# Swaps in a minibinder against a Chloroflexota FMN reductase-like protein

The target was the NADPH-dependent FMN reductase-like domain-containing protein from Chloroflexota.

Target sequence: MTRILGINGSIRPRSSADRALQFTLKALEANGAQCETFEIGSLPLLDGRPEDQYPAAVGAWRAACSAADGFVIAVPSYHGAMPGGLKNALDFIDLPHAGGKPFAIIGIAGGDAEPPVTDVVRVMRHIGAVAAVPDVVISRASNHWGAGDEPANAGVKIAIAKVAEGLVALAVLRAAGQLPEP

Starting binder sequence: MLKLTKEEKKFLKENFGLTINEEKGTVTFEVPVYDADGNLKKAKDTMPLEEISENIEYLLAFKELFK

Structure prediction before any mutation:
Amino acid sequence: MTRILGINGSIRPRSSADRALQFTLKALEANGAQCETFEIGSLPLLDGRPEDQYPAAVGAWRAACSAADGFVIAVPSYHGAMPGGLKNALDFIDLPHAGGKPFAIIGIAGGDAEPPVTDVVRVMRHIGAVAAVPDVVISRASNHWGAGDEPANAGVKIAIAKVAEGLVALAVLRAAGQLPEP
Amino acid sequence: MLKLTKEEKKFLKENFGLTINEEKGTVTFEVPVYDADGNLKKAKDTMPLEEISENIEYLLAFKELFK
């Protein structure tokens, strides 16, 4: 079964980013993926201490990434960039954990959601992950995502469905060893 | 120092949205995004070529897959 790791980049449960993530996970599962999540708020700051002095959560994070065939990351805009907690989580992983794996970013913000999306894409490319499916940018989120668990807007539903289909297809190829090795 | 042929630069641009500027030592990447209306658009970002040269070399391996 193809495994997709979902990350709530806002850390806050039931945030707009978390709701977008949960809706996207359902779409990924409808395409045959087994989805898991990881609570990145459990991670310490990467502060240069010896590796054996980080808590077990760091090892668990790296293991979850290594076991995944692909990633989906929901990200809000904090000052036009990704949240610091998400960046910190990404600082702990590298080529062995995420290299060669496809990913998709779901940006959702009250203002402009595009800058945090490109911010995360740049980091994931640097780690060696594969930007091979479109991402989603939900700017002015109150116009498109009300208080509920589903988007209010058919365009958002269609965008997420297309991204989920593409991400699973690539993750299946990665899991089968049919994409070039990093 | 990564040096790319004209063919390799074309492949990267056409298949991955990467535009290489060897004089400035930069790469501009286009990020396809769906907006909230479901329309496919492109976002852009630029970073130093040196910082992702290994990722670029990895992407060139896809030429065999795309034949």

All structures and effects on binding here are computed predictions, presumably reasonable but never measured.

Candidate 1. Val31→Ile was best thought of as a predicted upgrade to binding. In the binder's second strand, both side chains rested against target Thr118 and Val121, while binder Phe29 lost its contact with target Arg122. Isoleucine's extra carbon may have filled the space against this target helix better. This candidate became the parent, the design on which further swaps were made.

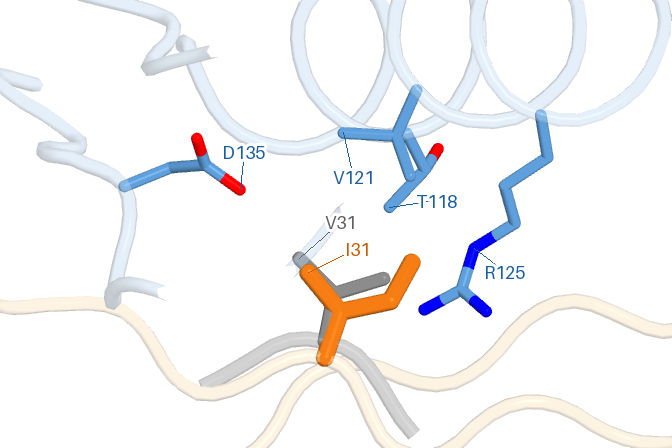
Val31→Ile beside target Thr118, Val121, Arg125 and Asp135, with the old side chain gray, the new one orange and target residues blue. Throughout, dashed lines are the polar contacts of just the one model drawn; some don't hold up in repeat predictions, and the text doesn't count them.

Candidate 2. Pro32→Arg earned the predicted annotation of strongly affinity-reducing. Arginine kept this second-strand position's packing against target Pro134 and its backbone hydrogen bond with target Asp135, so those contacts did not explain the drop. Proline's ring restricts the backbone and may have held the strand in a useful shape. The parent stayed.

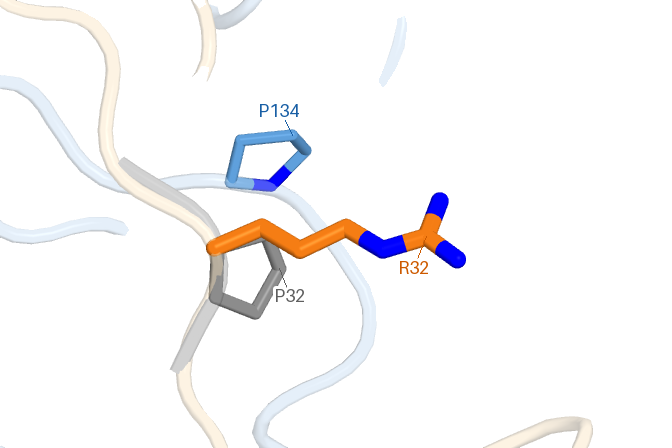
Pro32→Arg beside target Pro134.

Candidate 3. Introduced into the parent, Phe16→Met + Ala36→Ile was a large predicted setback for binding. Phe16, in the binder's first helix, had only grazed target Arg125. Ala36, in a binder loop, had made backbone hydrogen bonds with target Val137 and Val156 and nestled against Ile138 and His144. Isoleucine may have crowded that spot, but the rejected candidate could not be placed reliably, and neither swap was tested alone.

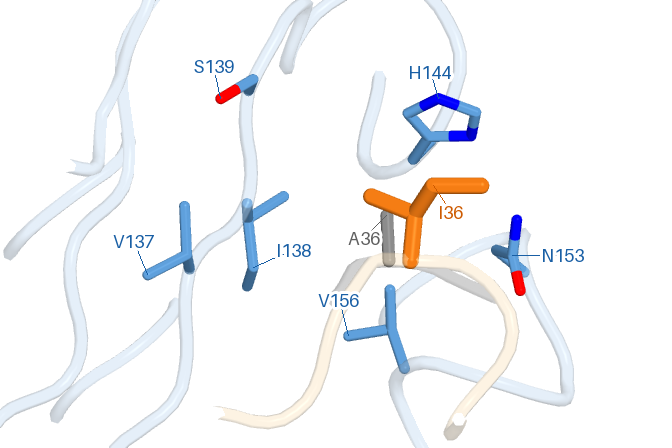
Ala36→Ile among target Val137, Ile138, His144 and Val156.

Candidate 4. Following Tyr34→Met + Tyr58→Val, the binder was expected to bind far less tightly. Its second-strand Tyr34 had lain against target Pro134, Ala159, Lys162 and Val163, and its second-helix Tyr58 against target Gly100, Val130, Pro180, Glu181 and Pro182. No trustworthy arrangement emerged, plausibly because two broad aromatic surfaces vanished together. Both swaps were dropped.

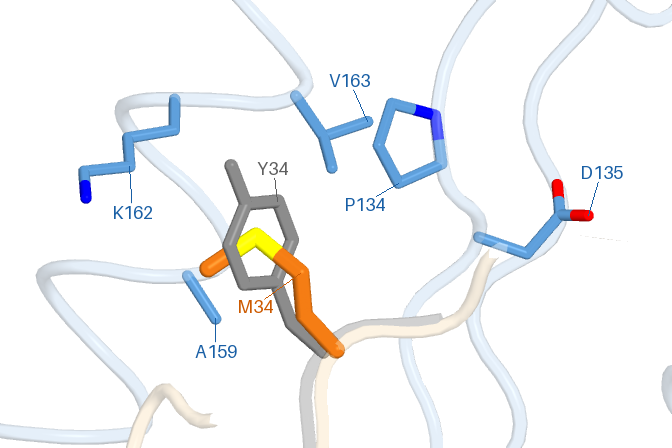
Tyr34→Met among target Pro134, Ala159, Lys162 and Val163.

Candidate 5. For predicted binding, Leu40→Glu + Ala43→Arg was highly detrimental. In the binder's third strand, Leu40 had touched target Pro134, and Ala43 target Glu114. Arginine might have paired with that glutamate, but the modelled complex was too uncertain to tell. A charge beside the nonpolar proline or excess bulk at position 43 could have been responsible. The parent was kept.

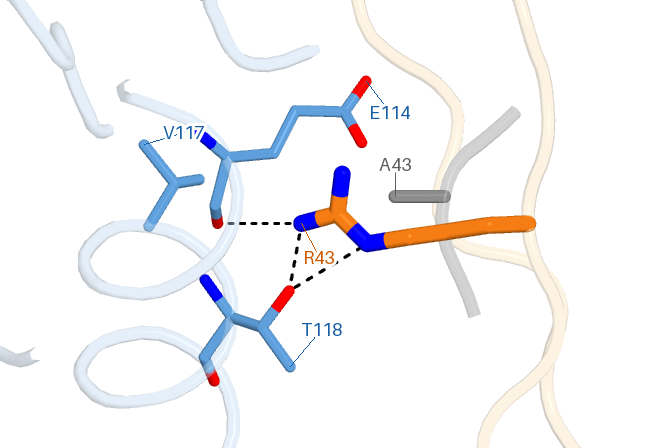
Ala43→Arg near target Glu114, Val117 and Thr118.

Candidate 6. When introduced, Phe62→Tyr had essentially no effect on predicted binding. The ring, in the binder's second helix, traded target Pro180 for Val130 and Leu179. Binder Tyr58 also lost its hold on target Pro180, while other contacts formed elsewhere. Gains and losses may have cancelled, and the swap was not carried forward.

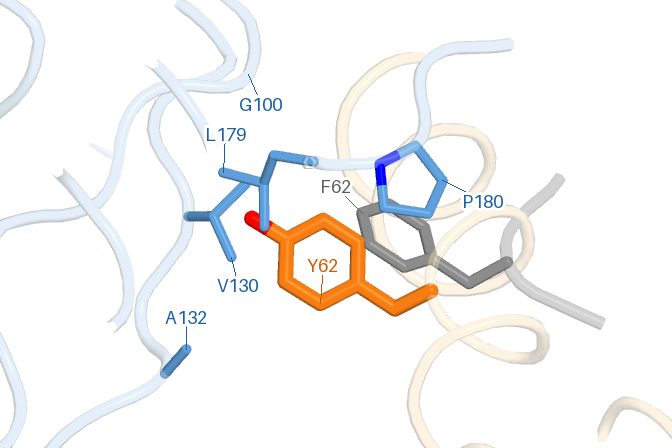
Phe62→Tyr near target Val130, Leu179 and Pro180.

Candidate 7. Asn55→Leu amounted to a steep predicted downgrade. This asparagine in the binder's second helix had only brushed target Arg125 and Gly128, and the leucine version had no dependable placement. Such light contacts explained little, although a nonpolar side chain may have been ill suited to the polar target backbone nearby. Asparagine stayed.

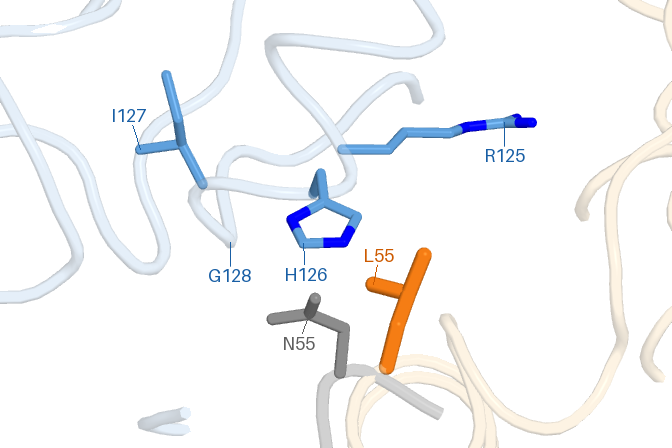
Asn55→Leu beside target Arg125 through Gly128.

Candidate 8. The predicted annotation for Phe62→Asn was affinity-reducing. Asparagine still touched target Pro180, and binder Leu65 gained contacts with target Leu179 and Pro180. Since tyrosine had been tolerated here, this nonpolar patch probably preferred a broad aromatic ring to a small amide. The parent was unchanged.

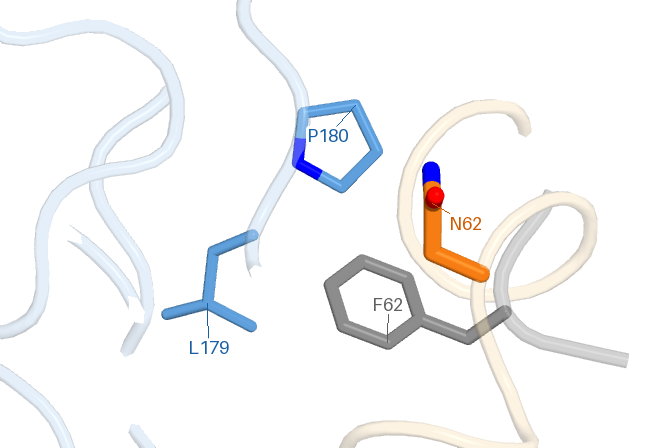
Phe62→Asn beside target Leu179 and Pro180.

Candidate 9. Placed in the parent, Pro32→Ile was a major setback for modelled binding. The position's contacts with target Pro134 and Asp135 survived, though binder Leu40 slipped off Pro134. A hydrophobic replacement had now fared poorly alongside a charged one, suggesting that proline's geometry was what mattered. Proline was retained.

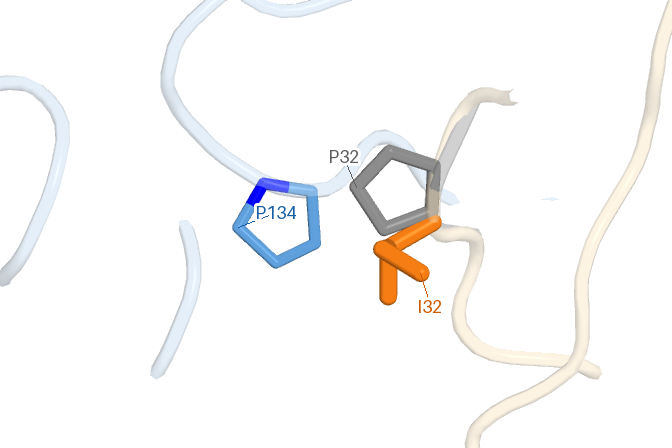
Pro32→Ile beside target Pro134.

Candidate 10. After Asn55→Thr, the binder was predicted to bind less tightly. Threonine turned asparagine's glancing contact into a hydrogen bond with the backbone of target Arg125, so the contacts alone did not account for the loss. Its polarity may have suited the site better than leucine did, while its branched shape suited a helix poorly. The swap was discarded.

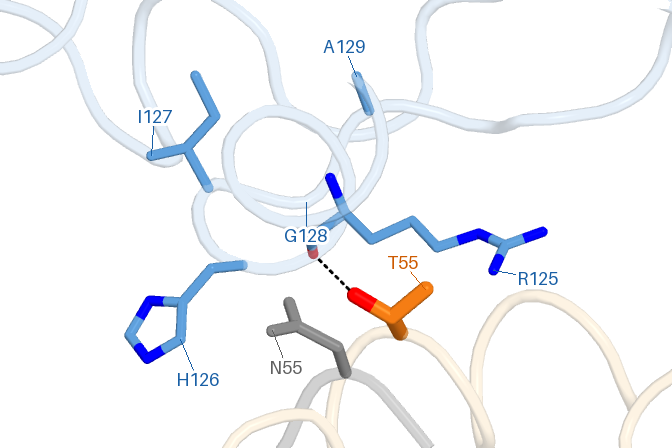
Asn55→Thr beside target Arg125 through Ala129.

Candidate 11. For binding to the target, Tyr34→Met + Ile52→Gln was computed to be very detrimental. Binder Met34 preserved the backbone hydrogen bonds with target Asp135 and Val137 but no longer reached Val163. In a binder loop, Gln52 gave up isoleucine's packing against target His126. Both candidates carrying Met34 fared badly, but neither isolated it. The parent stood.

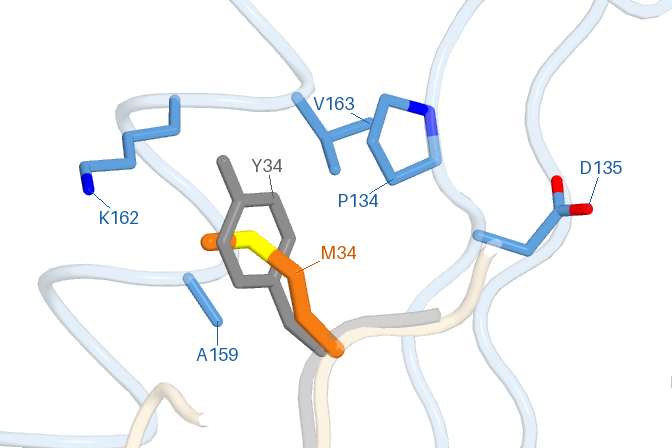
Tyr34→Met with target Pro134, Asp135, Ala159, Lys162 and Val163.

Candidate 12. Once introduced, Glu51→Asn impaired predicted binding. This binder loop position kept its backbone hydrogen bond to target His126, but neighbouring binder Ile52 stopped packing against that histidine. The neutral Phe62→Tyr candidate had lost the same contact, so it was at most a partial explanation. The swap was not kept.

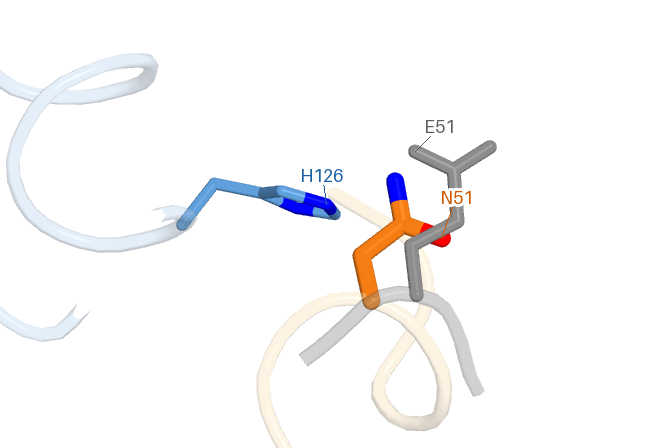
Glu51→Asn beside target His126.

Candidate 13. Val33→Met could be regarded as an upgrade to predicted binding. In the binder's second strand, methionine kept valine's contacts with target Asp135 and Val137 and also reached Glu114. Elsewhere, binder Lys41 formed a salt bridge with target Glu114, binder Met47 met target His126, and binder Asn55 hydrogen-bonded to the backbone of target Ala129. The longer, flexible side chain probably filled space that valine could not. This became the parent, carrying Ile31 and Met33.

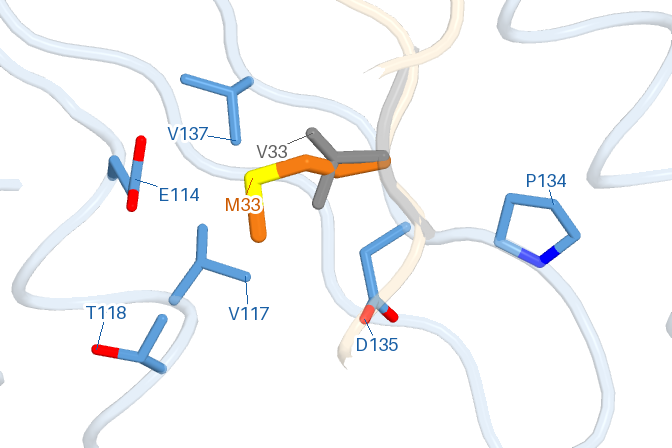
Val33→Met among target Glu114, Val117, Asp135 and Val137.

Candidate 14. Pro32→His was annotated, by prediction, as sharply affinity-reducing. Once again the contacts with target Pro134 and Asp135 persisted, while several others shifted. Charged, aliphatic and aromatic replacements had all done much worse, strengthening the inference that the strand depended on proline's constrained backbone. The parent remained.

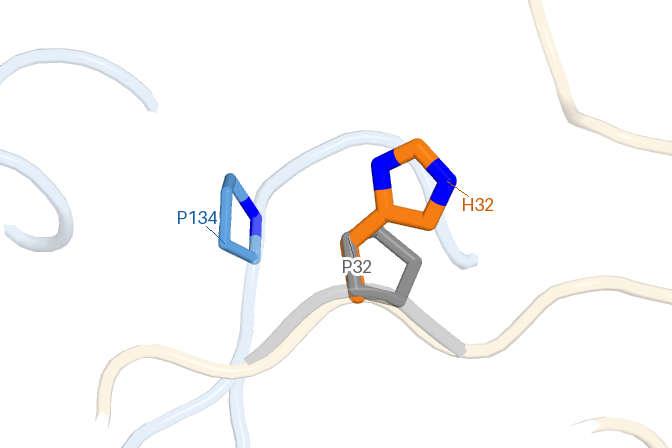
Pro32→His beside target Pro134.

Candidate 15. In this binder, Lys41→Asn was a neutral change for expected binding. The third-strand lysine's salt bridge with target Glu114 disappeared, and asparagine found no lasting partner. The bond from binder Asn55 to target Ala129 went too. Neither interaction seemed to contribute much, as is common when water competes for polar groups. Lysine was kept.

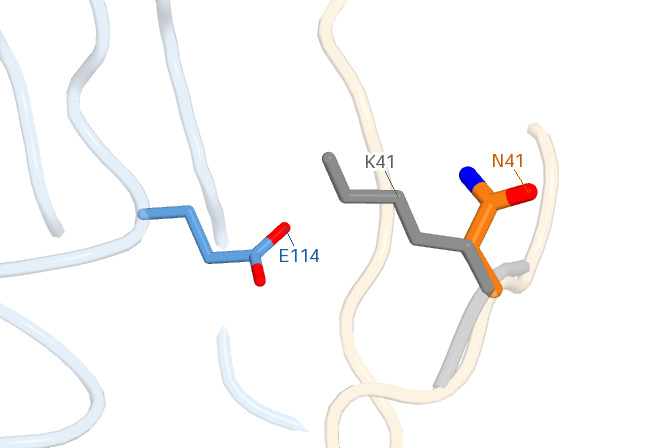
Lys41→Asn near target Glu114.

Candidate 16. Following Leu49→Glu + Glu51→Gly, the binder was predicted to bind more tightly. Binder loop position 49 made no stable target contact before or after, and Gly51 only skimmed target His126, against which glutamate had packed. Binder Met33 gained target Val117, and binder Asn55 exchanged its bond to target Ala129 for one to the backbone of His126. Glycine may have let the loop settle, or glutamate may have suited an exposed site, but the effects could not be separated. Both swaps were kept.

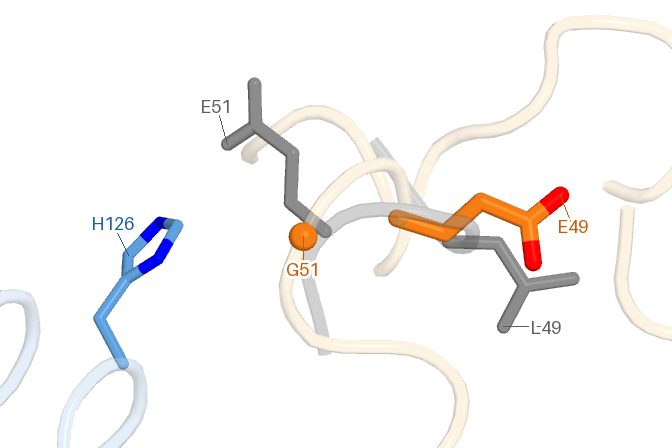
Leu49→Glu + Glu51→Gly with target His126.

The best design overall was candidate 16, carrying Val31→Ile + Val33→Met + Leu49→Glu + Glu51→Gly. It was predicted to bind far better than the starting design, with a confidently modelled interface.

Final binder sequence: MLKLTKEEKKFLKENFGLTINEEKGTVTFEIPMYDADGNLKKAKDTMPEEGISENIEYLLAFKELFK

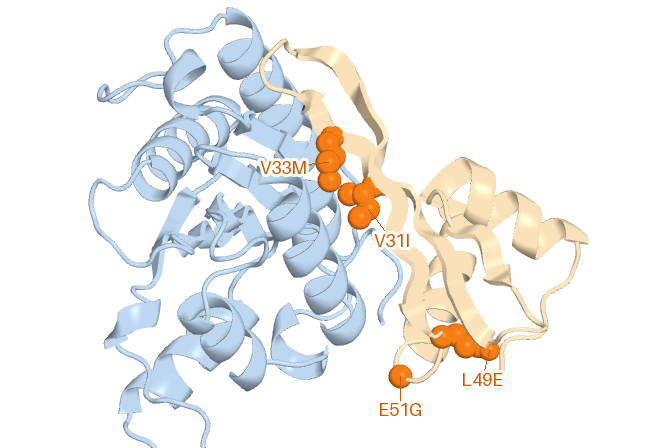
The whole final complex, with the target pale blue, the binder pale orange and side chains that differ from the start as orange spheres.

The predictions favored a binder whose second strand and following loop paired backbone to backbone with target Asp135 and Val137. Along that strand they favored isoleucine at 31 against target Thr118 and Val121, proline at 32 against target Pro134, and a long, flexible methionine at 33. An aromatic Tyr34, small Ala36 and Ala43, and nonpolar Leu40 and Ile52 also looked worth keeping in the binder, although each was changed only in a pair.

In the binder's second helix, the predictions favored asparagine at 55 beside the backbone of target Arg125 and His126. Near target Pro180 they favored an aromatic ring at 62 and, less certainly, Tyr58. Binder Glu49 and Gly51 were favored together, while the Lys41 salt bridge appeared dispensable. The changes to avoid were replacing binder Pro32, putting leucine or threonine at 55, and stripping aromatic rings from the interface.